A phenylalanine on a loop of the target, N-acetylglutamate synthase / N-acetylglutamate kinase from Alcanivoracaceae, sits beside the helices that form most of this binding site. Its partner here is a helical minibinder of 73 residues. All structures and binding effects are computational predictions, with no experimental measurements behind them.

Target sequence: MDIGALLKERRERRKETLEEVAFRAGTDPGNLSRIERNRQDLSVNRLIKLCEALEISLSEFFAELEKRAGGSRLSDPTAAFDKETRWLLKTLKTVPPTRRRLILEVTETIAKSGRLA

Starting binder: SPVYDYFLRLRGDPSLYRAVVDFVKVLVNPGDSAREQFGALDRFYEWAKRSGNPEDIELYFRLKRVFEKHLLN

Backbone model:
Amino acid sequence: MDIGALLKERRERRKETLEEVAFRAGTDPGNLSRIERNRQDLSVNRLIKLCEALEISLSEFFAELEKRAGGSRLSDPTAAFDKETRWLLKTLKTVPPTRRRLILEVTETIAKSGRLA
Amino acid sequence: SPVYDYFLRLRGDPSLYRAVVDFVKVLVNPGDSAREQFGALDRFYEWAKRSGNPEDIELYFRLKRVFEKHLLN
């Protein structure tokens, strides 16, 4: 099971056309068709927009991929990030609770800013 | 993890992504003092001034308020 196949399956379960989903995601139906068939590289930014158009969070999307791949076969969900960011996300699990709460509030503040909304 | 989702969203803006990663790295470092953390906030402000996007200055002030609540009280 792969990213393109899951995107296609979710679109079809929602009974939406390539045109409808591509328009909401800021791309065209031909590009989306190639992505669904794994015939085009997919950037993280494009995946984010597709997941938003299909009303699924990235966390839920990768959890579903992992489930369908039988767990351990799915790549590290942080694979979309460079080495430094993967280290950062892993390190958050060891940070003291007060510091972790600060970091969560910081990232939420950034996420709610006009830059990402 | 909500932090994971937030960082994926950040990847859509490489300049902001780098600035945020550099800032948060200081916050996760167990040995960093409040002085070092405010230093990181000051560096974020300098980045925001150079970014050319006034929303980044507004973001700095929101982050500053978050820090003041958590580190000075």

That phenylalanine is target F81. Each trial makes replacements in the baseline, the best binder so far.

## Trial 1: Y6L

Binder Y6, in helix 1, rests against target T107, E108 and A111. Y6L increases predicted affinity and becomes the baseline. Leucine keeps T107 and A111 and trades E108 for I110, so a compact nonpolar side chain probably suits this patch better.

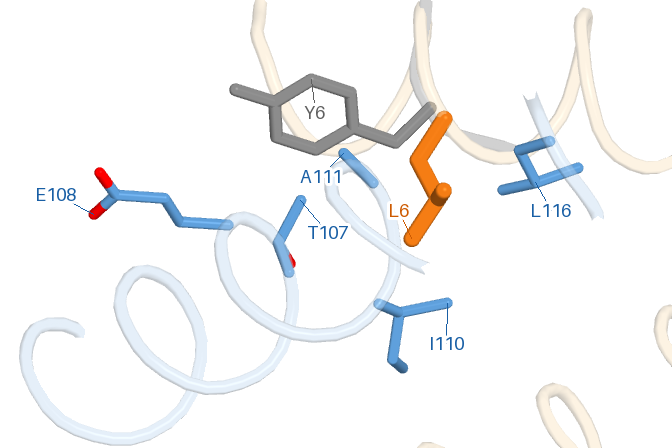
Y6L, with the old side chain gray, the new one orange, and target T107, E108, I110, A111 and L116 blue. In every panel, a dashed line is a polar contact in that particular model; the text counts only contacts that most of the models share.

## Trial 2: Y4F/V66N

Binder Y4 hydrogen-bonds to the backbone of target P77 and touches T78 and F81, while V66, in helix 4, meets target E105. The pair greatly hinders predicted binding and is dropped. No reliable pose emerges. Phenylalanine lacks the hydrogen-bonding hydroxyl and asparagine is a poor helix former, so either could be responsible.

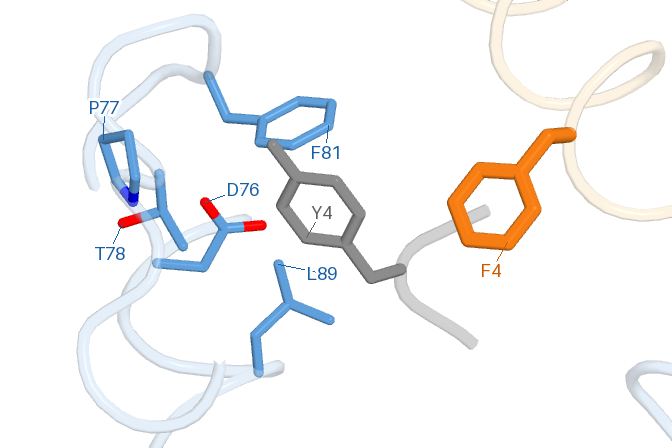
Y4F overlaid on the earlier pose, near target P77, T78 and F81.

## Trial 3: F7Y/D13N/V21A/L27A

Binder F7 touches target F81, T85 and L88, and D13 pairs with target R115. In helix 2, V21 meets target E84, and L27 meets target R99, I103 and V106. This variant is a drop, predicted to bind far worse. It cannot be placed confidently; lost nonpolar bulk and a lost charge are both plausible causes.

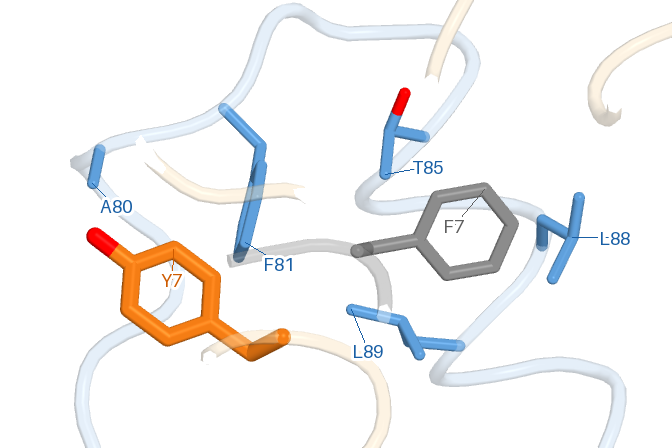
F7Y overlaid on the earlier pose, near target F81, T85 and L88.

## Trial 4: V24F/D32A

Binder V24, in helix 2, touches target L88, while loop residue D32 grazes target R99. Introducing V24F/D32A increases predicted affinity, and both are carried forward. F24 spans target L88, I103, V106 and I110, and the A32 backbone hydrogen-bonds to target R99. Filling nonpolar space between the target helices may help, though the loop change could contribute too.

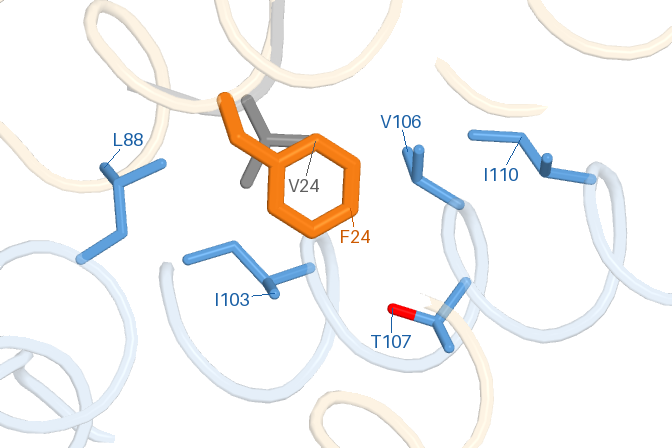
V24F among target L88, I103, V106 and I110, with the old binder overlaid on the new pose.

## Trial 5: F23R

Binder F23, in helix 2, lies against target V106. Against the baseline, F23R is predicted to be far weaker and is discarded. No dependable pose results, possibly because a charge is costly in these nonpolar surroundings.

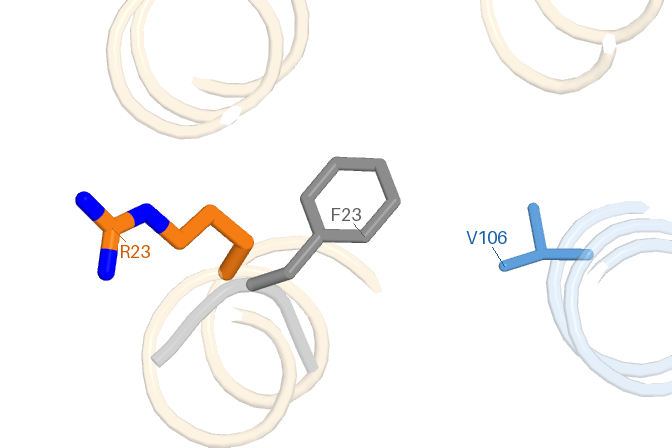
F23R overlaid on the earlier pose, beside target V106.

## Trial 6: V21F/P54R/E55D/D56Y

Binder V21 touches target E84. In helix 4, P54 has no steady partner, E55 meets target G114 and the R115 backbone, and D56 forms a salt bridge with that arginine. With these replacements, predicted binding is roughly maintained, and the baseline stays. F21 adds target L88, while D55 and Y56 lean on target R115, which loses its salt bridges to binder positions 13 and 56. Gains and losses may cancel.

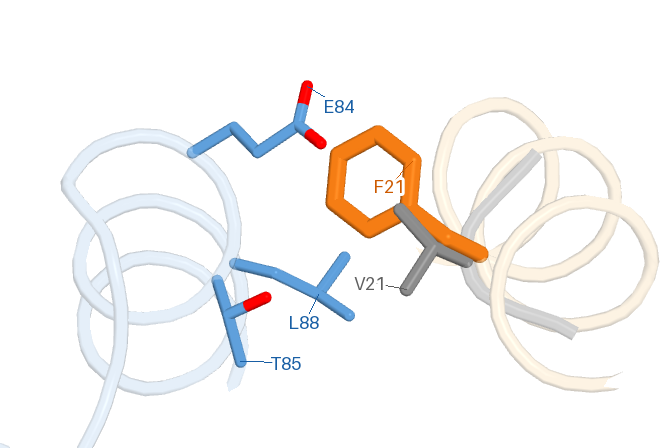
V21F beside target E84, T85 and L88.

## Trial 7: F23M

Binder F23 again starts against target V106. F23M raises predicted affinity and joins the baseline. Methionine only brushes target V106 and I110, while binder Q37 gains a hydrogen bond to target R99. The direct contacts do not explain the gain; perhaps a flexible, uncharged side chain lets its neighbors settle.

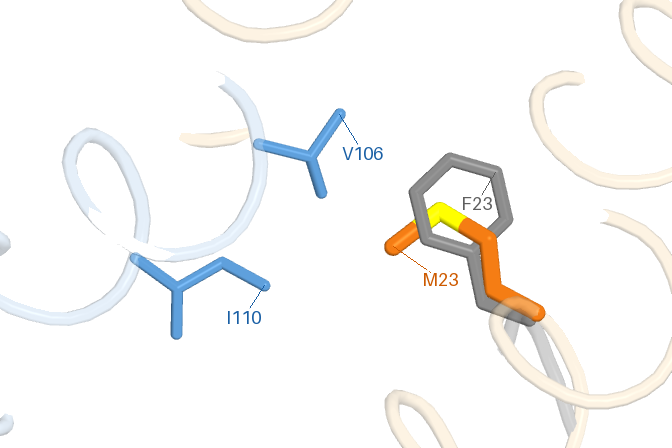
F23M near target V106 and I110, with the old binder overlaid on the new pose.

## Trial 8: V3I/E55D

Binder V3, in helix 1, touches target L89, L92 and T107, and E55 meets target G114 and R115. The pair is about neutral for predicted binding and is not kept. I3 exchanges target L89 for L104, and D55 retains only target G114. Both replacements preserve side-chain character, which may explain the tolerance.

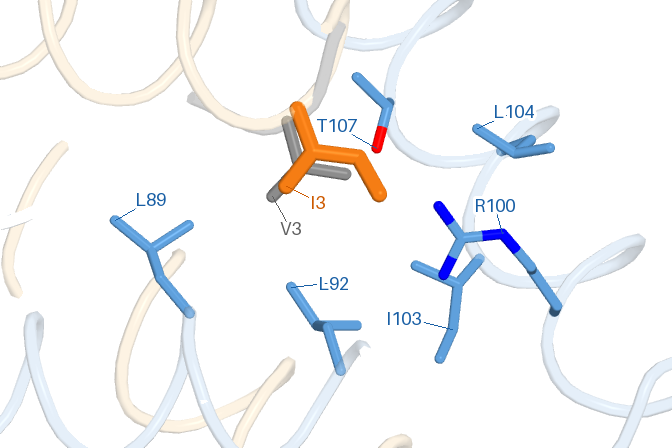
V3I among target L89, L92, L104 and T107.

## Trial 9: L27Y

Binder L27 nestles against target I103 and V106, and its backbone hydrogen-bonds to target R99. The L27Y variant is dropped, as it is predicted to bind worse. Tyrosine keeps the backbone bond and I103 but loses V106, suggesting that its larger ring fits less well.

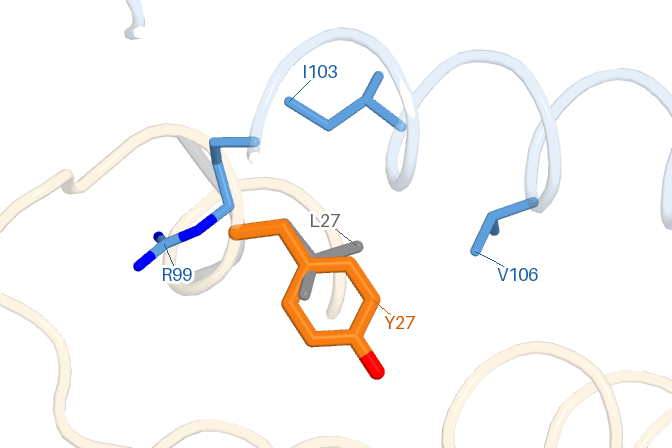
L27Y near target R99, I103 and V106, with the old binder overlaid on the new pose.

## Trial 10: F7H/R11K/K25R/H70Y

Binder F7 and R11 both touch target F81, K25 pairs with target E84, and H70 meets target R101, L102 and E105. Introducing these replacements decreases predicted affinity, so none is kept. Y70 holds the same partners, but H7, K11 and R25 make no lasting contact. The loss therefore probably arises around target F81 and E84.

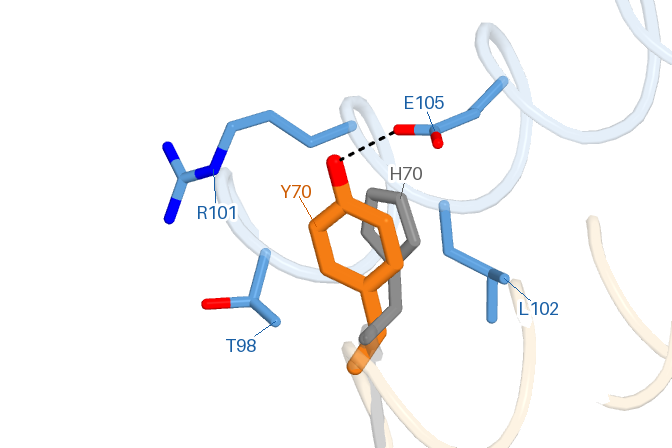
H70Y near target R101, L102 and E105, with the old binder overlaid on the new pose.

## Trial 11: L10A/L16V/V21L/K25M

Binder L10 and L16 touch target L116, with L16 also reaching target R115. Binder V21 and K25 lie against target E84 and L88, the lysine forming a salt bridge. Against the baseline, the variant is predicted to be stronger, and it takes over.

A10 still meets target L116, V16 makes only glancing contact, and L21 stays on target E84. M25 gives up the salt bridge and spreads across target L58, E84, W87 and L88. Broader nonpolar contact may help, but no replacement is isolated.

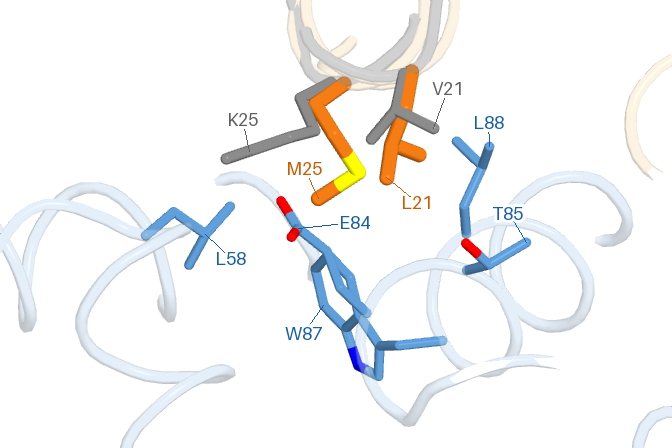
K25M and V21L near target L58, E84, W87 and L88, with the old binder overlaid on the new pose.

## Trial 12: Q37M

Binder Q37, in helix 3, touches and hydrogen-bonds to target R99. With Q37M applied, predicted binding is about maintained, and the baseline is unchanged. Methionine keeps the contact without the hydrogen bond, suggesting that this bond is dispensable.

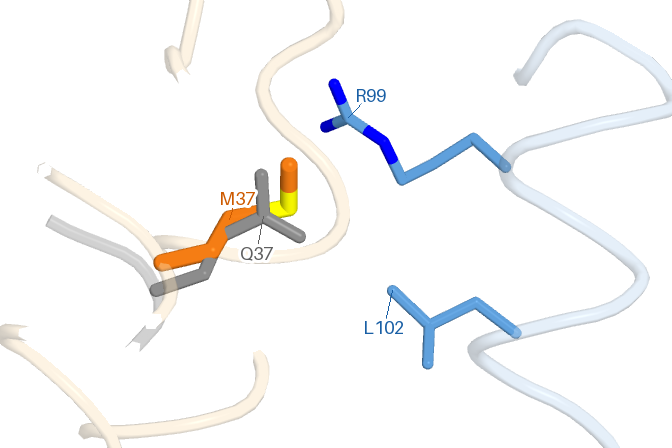
Q37M beside target R99 and L102.

## Trial 13: Y4W/L21E/N29L/H70L

Binder Y4 holds the target loop around P77, and L21 touches target E84. Binder N29 meets target V44, I48 and R99, while H70 hydrogen-bonds to target E105. Predicted affinity falls far below the baseline, and the variant is discarded. The pose shifts: W4 and E21 lack steady partners, L29 keeps only its backbone bond, and L70 loses the hydrogen bond. Crowding at position 4 or charge repulsion at 21 could contribute.

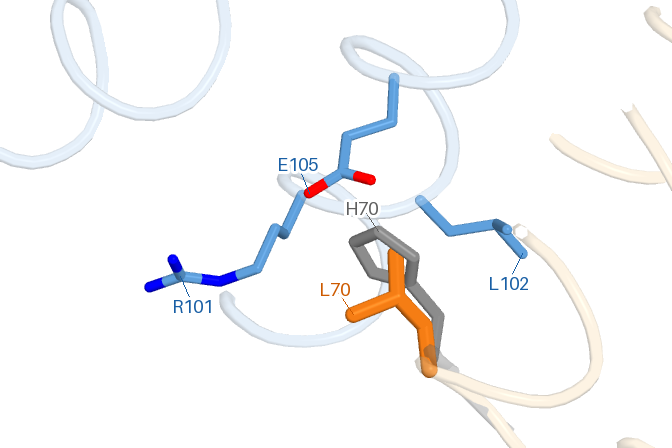
H70L near target R101, L102 and E105, with the old binder overlaid on the new pose.

## Trial 14: L21D

Binder L21 rests on target E84. L21D alone greatly hinders predicted binding and is rejected. Aspartate finds no stable contact, and the binder shifts. Repulsion from E84 is a likely cause, consistent with the glutamate variant in trial 13.

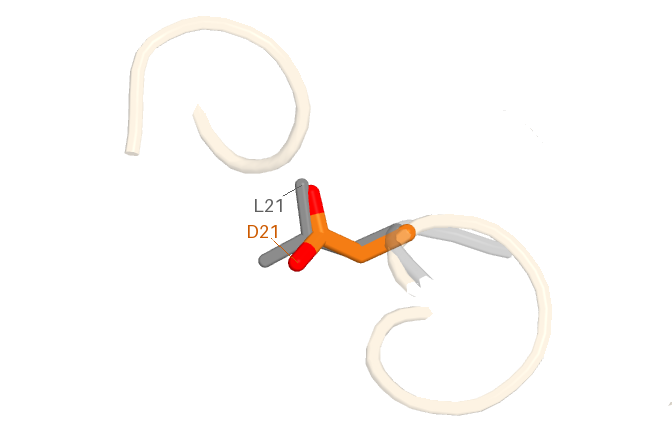
L21D, with the old binder overlaid on the new pose and no target residue close enough to draw.

## Trial 15: D13N/V16L/M25K/N29D

Binder D13 pairs with target R115, which V16 grazes. Binder M25 covers the patch around target W87, and N29 meets target V44, I48 and R99. The variant brings no clear predicted gain or loss and is not kept. N13 loses its salt bridge and D29 keeps only its backbone bond, but L16 reaches target R115 and K25 pairs with target E84. These effects may offset one another, which cautions against crediting M25 alone for trial 11.

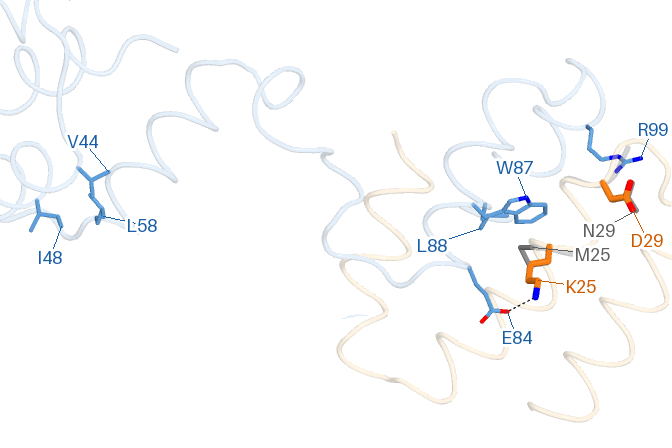
M25K and N29D near target V44, I48, E84, W87 and R99.

## Trial 16: R11W

Binder R11, in helix 1, lies against target F81. Introducing R11W sharply decreases predicted affinity, so the baseline stays. The pose shifts, placing W11 on target T107, I110 and L116 and pulling binder V3 from its partners. The bulky ring may be incompatible with the original seating of helix 1.

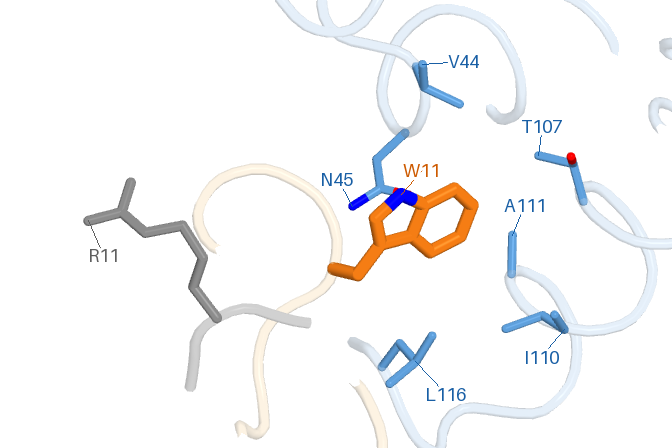
R11W near target T107, I110 and L116, with the old binder overlaid on the new pose.

## What the target wants

The best design is the trial 11 variant, Y6L/L10A/L16V/V21L/F23M/V24F/K25M/D32A, predicted to bind far better than the start.

Final binder: SPVYDLFLRARGDPSVYRAVLDMFMVLVNPGASAREQFGALDRFYEWAKRSGNPEDIELYFRLKRVFEKHLLN

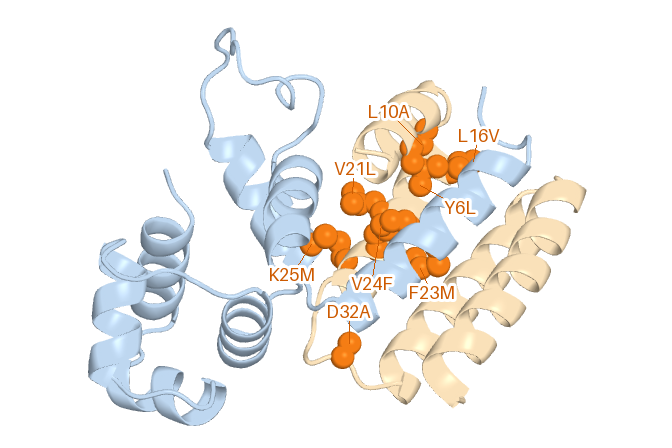
The final complex, with the target pale blue, the binder pale orange, and side chains that differ from the start as orange spheres.

The predictions favor a nonpolar binder face, with L6, F24 and L27 along the target helix bearing I103, V106, T107 and I110. Single replacements support leucine over tyrosine at binder positions 6 and 27, and methionine over phenylalanine at 23. Around target F81, the favored designs retain binder Y4, F7 and R11, though only position 11 is varied alone. Beside target E84, they carry a sizeable nonpolar residue at binder position 21, with methionine or lysine at 25.

At the rim, the binder backbone hydrogen-bonds to target R99, binder D13 and D56 pair with target R115, and binder K69 and H70 meet target E105. The R115 salt bridges appear negotiable when other contacts change with them. The predictions argue most clearly against an acid at binder position 21, arginine at 23 and tryptophan at 11.